Side-chain edits in a nanobody modelled against an Arc family protein

A binder at this site had to cover exposed hydrophobic side chains on a largely helical surface while accommodating the amides and charges interspersed among them. Burying the first group is generally favorable, whereas burying the second is costly unless hydrogen bonds replace the lost water. The target was an Arc family DNA-binding protein from Oscillospiraceae, possibly one domain of it, and the binder was a nanobody. All structures and binding changes came from computational predictions for each variant, not from measurements.

Target sequence: MAVSKAQMQATKRFEDINYDKILVRLSKGSKQHIQTVAAENGESVNAYIVGAVNDRLKSEGHSELPTKATSEQECNNG

Starting nanobody, numbered sequentially along the chain: QVQLVESGGGSVQAGGSLRLSCAASGSTFSIDSMGWFRQAPGKEREGVAALSSLNGKTYYADSVKGRFTVSLDNAKNTVYLQMNSLKPEDTALYYCAALKTEVDSNGYEKLKMYWGQGTQVTVSA

This is the structural model for those sequences.
């Protein structure tokens, strides 16, 4: 059975209670460049980008965005 | 990999109450939200309630607002659904669901939904 419109909407609500989305367009090739640098740092692309935004927020005297490291430990489940 | 085990289903008369439980085990450290879907025979699976483990926000389907309450025990990785004022139309197979962030081979965070096997709730008139 294909995933219904109702199920897709409910799954989206599971996502939307946690996350906002901002679409950012980058010049061609940028995606792979960021991917490579993030991997070298041992972090996800998402974490790399949020970290960069937080560095700028901090340098400008603003509160940082929440991260999973702020809300929960990554390496344990108990 | 996450395993979800539901319990608490059963039969009850209209107006009654049931409490569903769902324990998560395995790689649970990055579960973003947990909640409940349901599917009645011949109908599409629909979302019932969800709760974020990150920020505590909740979602409820309009048909259950005011009657159902979702809650989470972080220490036990267990989500609950308190179902009050049950109606025959609440009859369905109730699935526990967990939304987890996972990192793919390209380094991108992807959201993956994990599902339990379901627990039957039957509400007789």
């Amino acid at each position: 059975m294909a995933v219904s419109k109702a199920q897709m909407q409910a799954t989206k609500r599971f996502e939307d209670i946690n996350y906002d989305k901002i679409l950012v367009r980058l010049s061609k090739g940028s995606k792979q460049h960021i991917q490579t640098v993030a991997a070298e740092n041992g972090e996800s692309v998402n974490a790399y980008i949020v970290g960069a935004v937080n560095d700028r927020l901090k340098s400008e005297g603003h509160s940082e965005l929440p991260t999973k490291a702020t809300s929960e430990q990554e390496c344990n489940n108990g | 990999q996450v395993q979800l085990v539901e319990s608490g289903g059963g039969s009850v008369q209209a107006g009654g109450s049931l409490r569903l439980s769902c324990a998560a085990s395995g790689s649970t450290f990055s579960i973003d939200s947990m909640g409940w879907f349901r599917q009645a025979p011949g109908k599409e699976r629909e979302g019932v309630a969800a709760l974020s483990s990150l920020n505590g926000k909740t979602y409820y389907a309009d048909s259950v607002k005011g009657r159902f309450t979702v809650s989470l025990d972080n220490a036990k990785n267990t989500v609950y659904l308190q179902m009050n004022s049950l109606k025959p139309e609440d009859t369905a197979l109730y699935y526990c669901a967990a939304l987890k962030t996972e990192v793919d081979s390209n380094g991108y965070e992807k959201l993956k939904m994990y599902w339990g096997q379901g627990t039957q709730v039957t509400v007789s008139a």

In the starting model, binder F37, A50, A97, L99 and M113 surrounded target F14. CDR1 and CDR2 met target I17, N18 and Y19, while CDR3 reached target K31, Q35 and S44 through N46. Each trial edited the working design, the best variant up to that point, and was compared with it.

Predicted binding after T58Y/Y59H in CDR2 was about the same. Binder position 58 had no persistent target contact with either side chain, and H59 traded the tyrosine's packing on target R13 for packing on I17. The exchange appeared roughly even, and the starting sequence remained the working design.

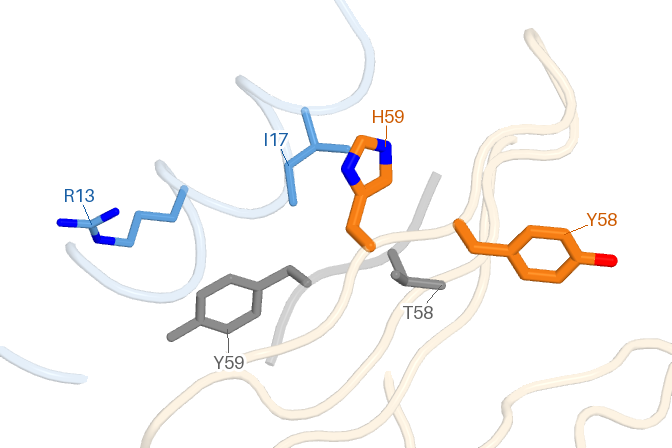
T58Y/Y59H near target R13 and I17, with old side chains in gray, new ones in orange and target residues in blue. The close-ups each come from a single predicted structure, whose polar contacts are dashed; the text follows the consensus of the predictions, so the two can differ.

Computed affinity following T28N/L51F was maintained. Binder position 28, in CDR1, made no lasting contact before or after, and position 51, in CDR2, gave up only a marginal contact with target I17. Binder T101 also stopped packing on target K68, at no evident cost. Neither edit was kept.

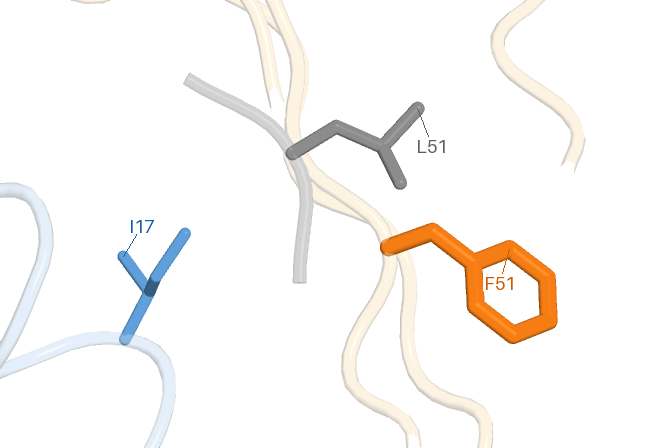
L51F beside target I17.

When S52L/Y108R was introduced, modelled binding was weakened, and the binder could not be placed reliably. In CDR2, S52 had packed on target I17 and hydrogen-bonded to N18. In CDR3, Y108 had lain against target K31, Q35 and V45, with a hydrogen bond to Q35. Leucine might have crowded the first site, or arginine been repelled by the lysine at the second.

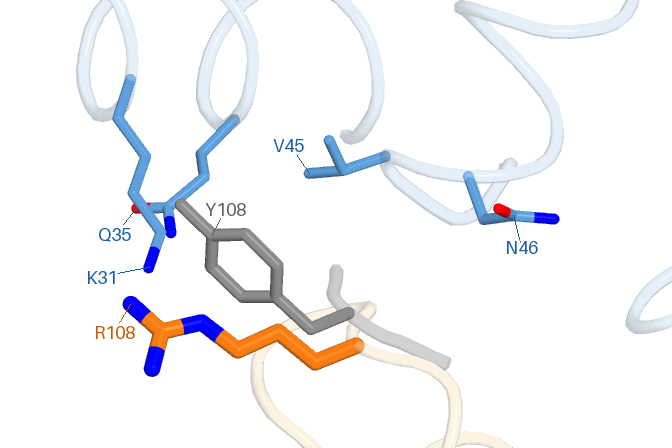
Y108R with target K31, Q35, V45 and N46.

Predicted binding after N55Q/T101W was weaker, again without a dependable model of the complex. N55 in CDR2 had hydrogen-bonded to the backbone of target I17, and T101 in CDR3 to target Y19 and K68. Replacing the small threonine and its hydroxyl with an indole was a plausible cause, although the pair did not isolate it.

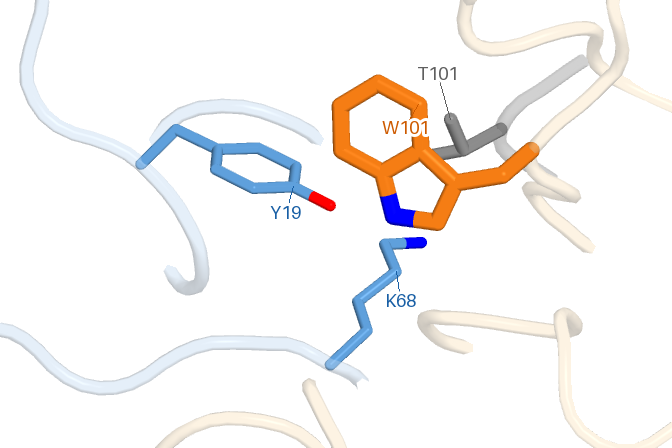
T101W, overlaid on the earlier design's pose, with target Y19 and K68.

With G35V in CDR1, computed affinity held about level. The glycine had grazed target F14, whereas valine grazed A10 in a shifted pose. Binder D32 and S33 gained packing on F14 but lost their hydrogen bonds to target Y19 and N18, and binder F37 left F14 while gaining target A6. These changes seemed to cancel, and the edit was not retained.

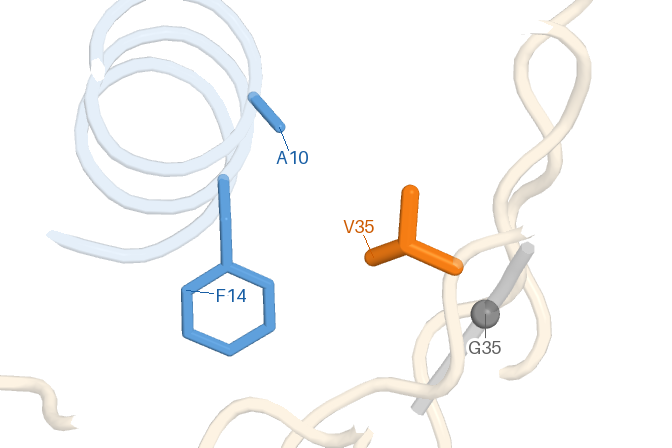
G35V with target A10 and F14.

When Y59F/M113V was introduced, modelled binding was improved. F59 packed on target R13 as the tyrosine had. In CDR3, V113 kept the methionine's packing on target T11 and F14, added A10 and made a backbone hydrogen bond to Q7. Binder S33 also gained packing on F14, and framework E44 formed a salt bridge with target K5. The compact valine may have let the helix sit closer, though neither edit was tested alone. Both entered the working design.

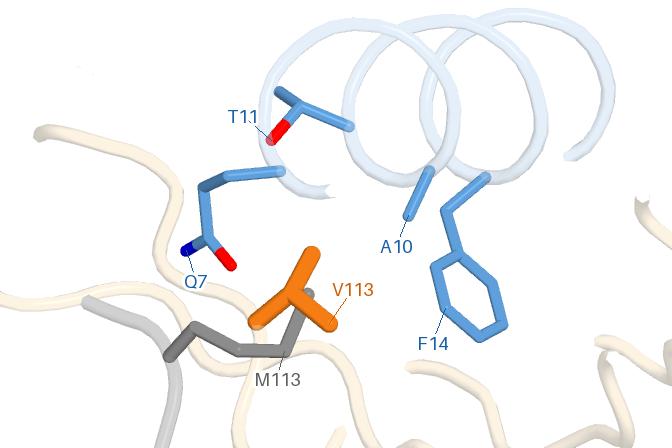
M113V with target Q7, A10, T11 and F14.

Predicted binding after G35L/N106K was much weaker, and no credible pose emerged. Binder G35 had lain at the edge of target F14, and the backbone of N106, in CDR3, had hydrogen-bonded to target Q35. Leucine could have obstructed the seat for F14, but the lysine could also have contributed.

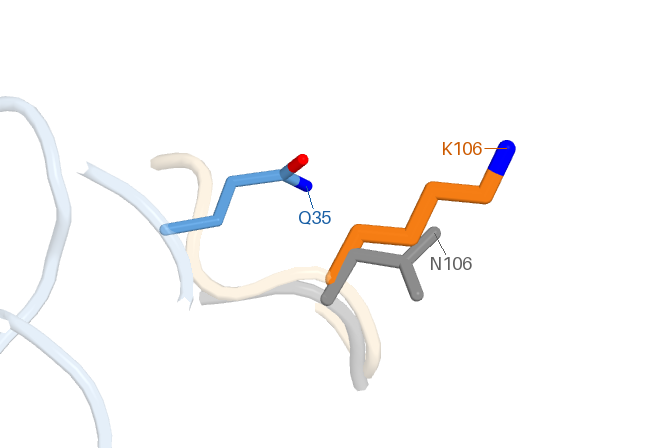
N106K beside target Q35.

Computed affinity following D32G/V113M decreased. In CDR1, D32 had packed on and hydrogen-bonded to target Y19 and formed a salt bridge with K68, whereas glycine offered only a backbone hydrogen bond to N18. Restoring methionine removed the contacts of position 113 with target Q7 and A10, and the bridge from binder E44 to target K5 disappeared. Either set of losses could have accounted for the decline.

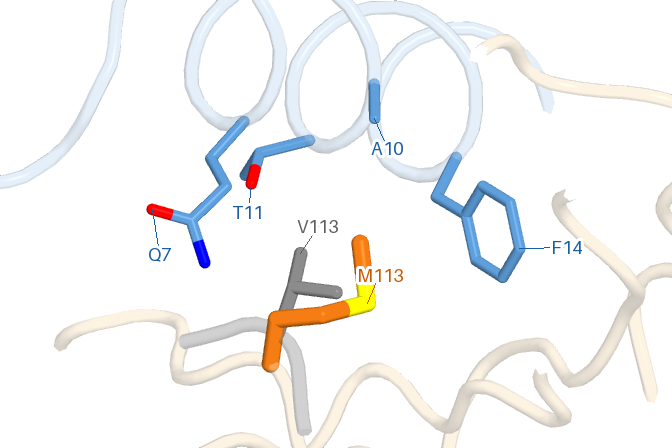
V113M with target Q7, A10, T11 and F14.

When E109T/L111F was introduced into CDR3, modelled binding was weakened. E109 had packed on and hydrogen-bonded to both target S44 and N46, which the shorter threonine hardly reached. F111 met the same target residues as leucine, E15 and Y19. The lost hydrogen bonds were the visible cost, but a penalty from the ring was not excluded.

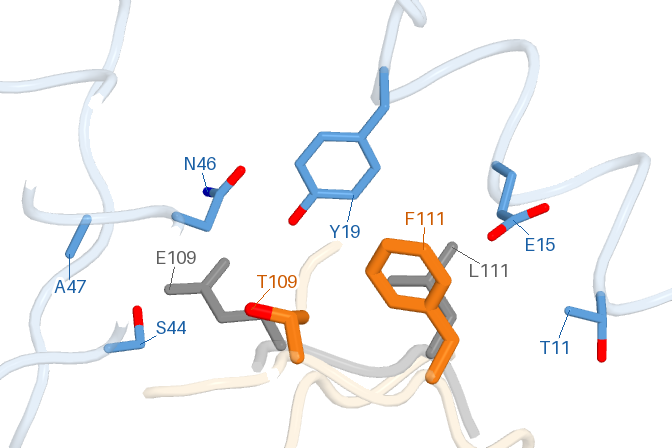
E109T/L111F with target T11, E15, Y19, S44, N46 and A47.

Predicted binding after S33L/Y108D was weaker. L33 spread across target F14, I17 and N18 but gave up the serine's hydrogen bond to N18. D108 only brushed target K31 and Q35, in place of the tyrosine's broad packing and hydrogen bond. Binder A50 and S52 also lost their packing on target F14 and I17, respectively.

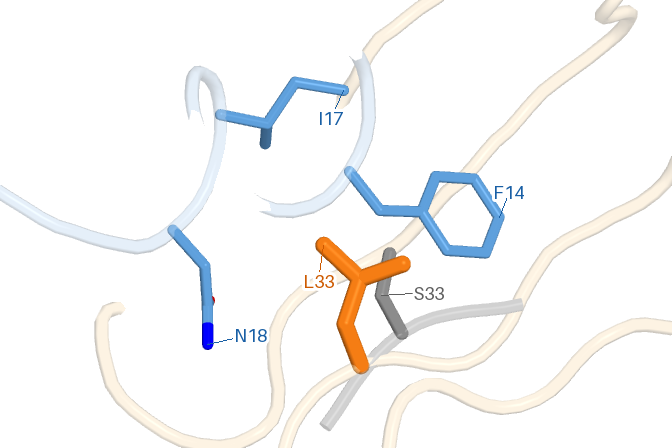
S33L, from the paired edit, with target F14, I17 and N18.

With G35A, computed affinity fell. The added methyl packed on target F14, and a few contacts formed elsewhere, but binder A50 lost F14, S52 lost target I17 and framework R45 lost target A6. The methyl may have displaced neighboring contacts. Size alone was not the explanation, since valine had been tolerated in the starting design through a shift in pose.

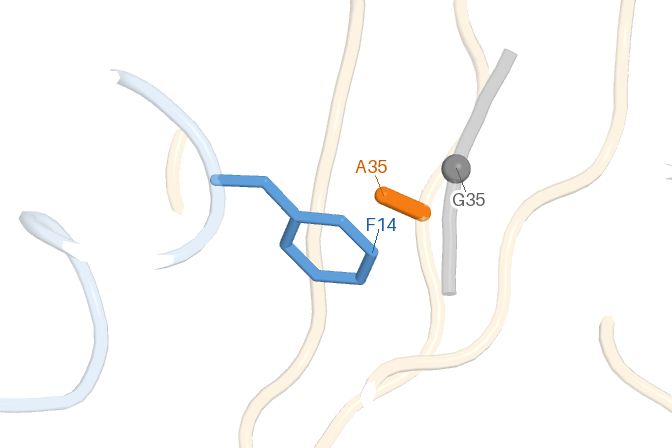
G35A beside target F14.

When S33L was introduced alone, modelled binding was weakened. Leucine again touched target F14, I17 and N18 at the expense of the N18 hydrogen bond and the packing by binder A50 and S52. A small polar side chain appeared to suit this position better. Because S33L was sufficient for a decline, the effect of Y108D remained unresolved.

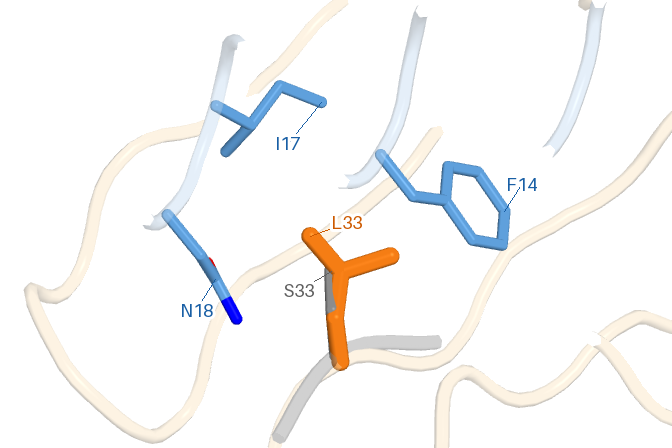
S33L, as a single edit, with target F14, I17 and N18.

Predicted binding after S52E was much weaker, with no reliable placement of the binder. Serine had fitted against target I17 and N18. Glutamate was probably too long for that space, and it would have brought a negative charge toward a segment already carrying target E15 and D16.

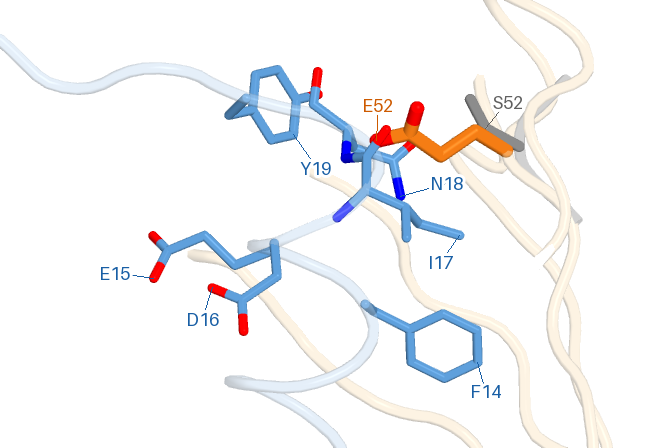
S52E, overlaid on the earlier design's pose, with target F14 through Y19.

Computed affinity following L54T/L99Y decreased sharply. In CDR2, L54 had packed on target N18, Y19 and K68, and threonine retained only K68. In CDR3, Y99 touched target F14 and E15, as the leucine had in the starting model. Reduced cover of N18 and Y19 or crowding at F14 might have contributed, but the contacts did not explain so large a drop.

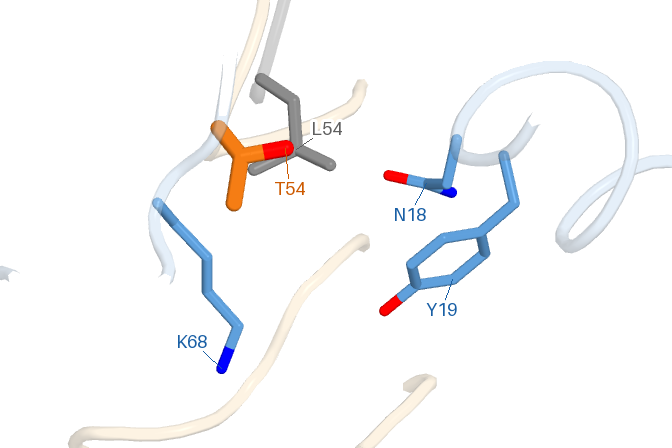
L54T with target N18, Y19 and K68.

When S33W was introduced, modelled binding was greatly weakened, and the pose became uncertain. The serine had packed on target F14 and hydrogen-bonded to N18. Together with the leucine result, this suggested little room for bulk between those two residues.

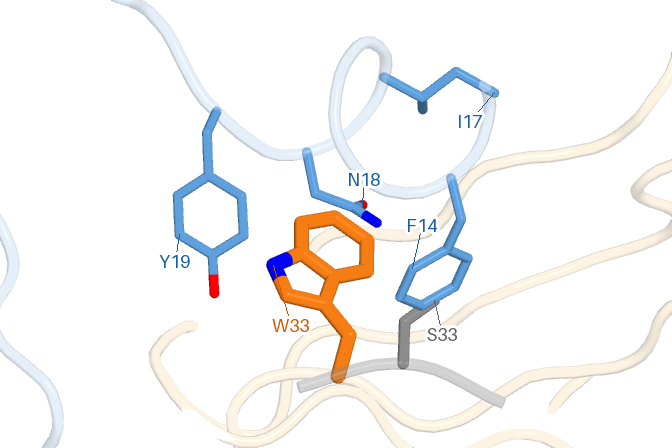
S33W with target F14, I17, N18 and Y19.

Predicted binding after N55W was stronger. The asparagine's hydrogen bond to the backbone of target I17 gave way to one with the backbone of N18, and the indole packed on P66 in a target loop. Binder E44 switched its salt bridge from target K5 to R13, and binder R45 gained target Q7 and A10, while A50 lost F14. Tryptophan probably suited the site by combining a hydrogen-bond donor with a flat face for the proline. The edit joined the working design.

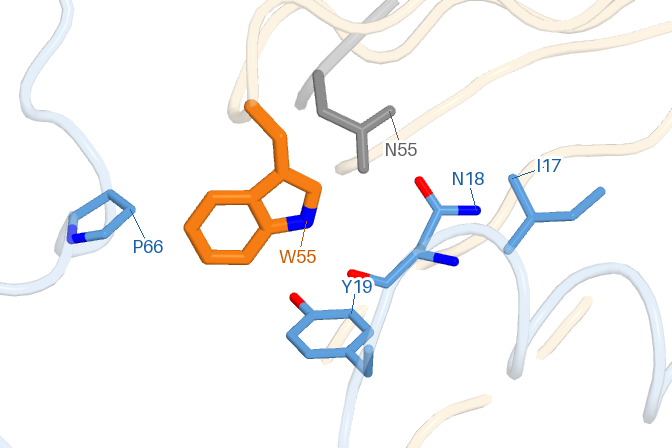
N55W with target I17, N18, Y19 and P66.

Computed affinity following S52V/L54V increased. In the working design, S52 now made only slight contact with target N18, and valine packed against it. V54 kept the leucine's contact with target K68. Binder W55 gained target T67 and L99 gained E15, although binder D32 and L99 lost packing on Y19. The two compact side chains may have helped the loop settle around the tryptophan. Their contributions were not separated, and both were carried forward.

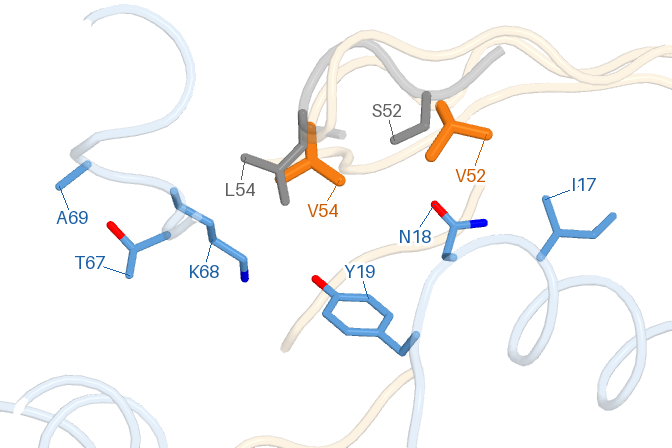
S52V/L54V with target I17, N18, Y19, T67, K68 and A69.

When L111Y was introduced, modelled binding was weakened. Tyrosine packed on target E15 and Y19 just as leucine had, so the contacts gave no explanation. The result was consistent with the earlier decline that included L111F, and hinted at a preference for an aliphatic side chain.

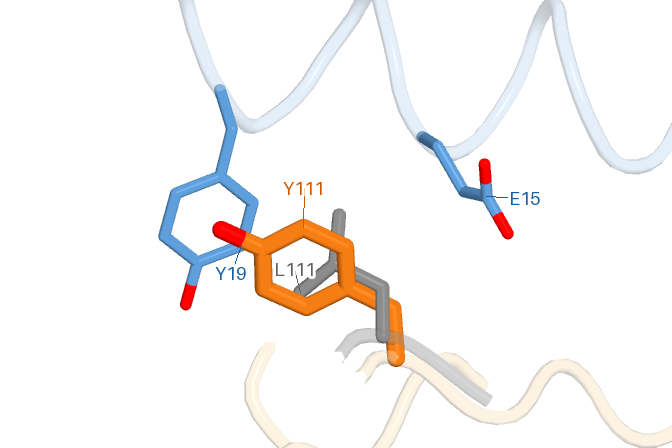
L111Y with target E15 and Y19.

Predicted binding after G35L/N106L was much weaker, and no trustworthy pose was obtained. Binder G35 had been just within reach of target F14, and N106 of target Q35 and V45. Both variants containing G35L had fared this way, which pointed to the leucine at 35, but both had also replaced N106.

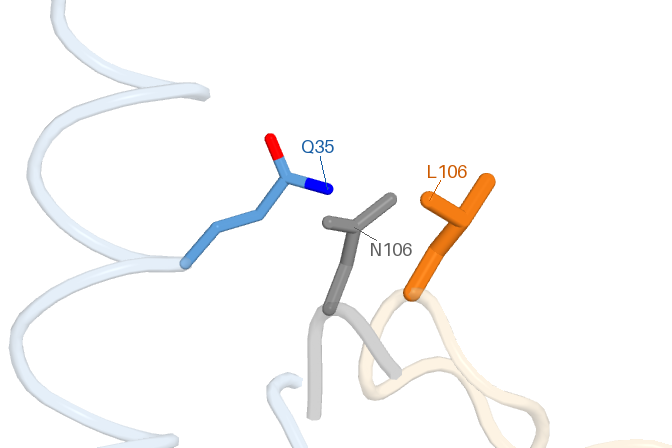
N106L beside target Q35.

The best design overall carried S52V/L54V/N55W/Y59F/M113V. Its predicted binding was far stronger than that of the starting design, and its interface was modelled with moderate confidence.

Final sequence: QVQLVESGGGSVQAGGSLRLSCAASGSTFSIDSMGWFRQAPGKEREGVAALVSVWGKTFYADSVKGRFTVSLDNAKNTVYLQMNSLKPEDTALYYCAALKTEVDSNGYEKLKVYWGQGTQVTVSA

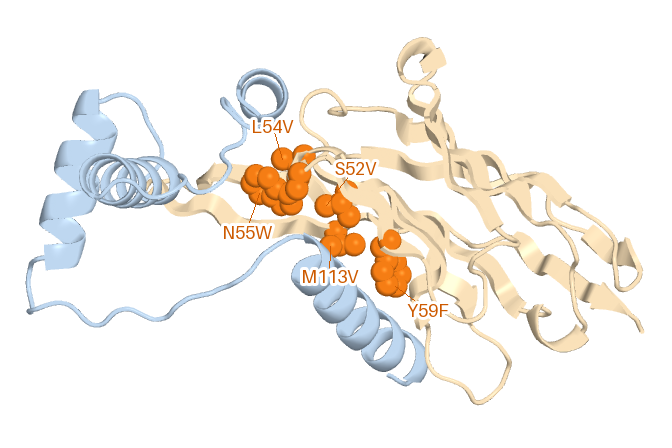
The final complex, with the target in pale blue, the binder in pale orange and side chains that differ from the start as orange spheres.

The predictions favored hydrophobic cover for the target helix around F14, supplied by binder F37, A97, L99 and a compact V113, with framework E44, R45 and W115 engaging target Q7 through R13. At target N18, Y19 and P66 through K68, they favored a tryptophan at binder position 55, accompanied by valines at 52 and 54, with F59 against target I17. The best design also retained polar partners: binder S33 for target N18, D32 and T101 for Y19 and K68, and E109 for S44 and N46. Binder Y108 covered target K31, Q35 and V45, and the backbone of G107 paired with that of V45. The predictions argued against bulk at binder position 33, glutamate at 52 and an aromatic ring at 111, and no replacement improved on G35. On the weaker evidence of paired edits, they also discouraged replacing binder D32, L99, T101, N106, Y108 or E109.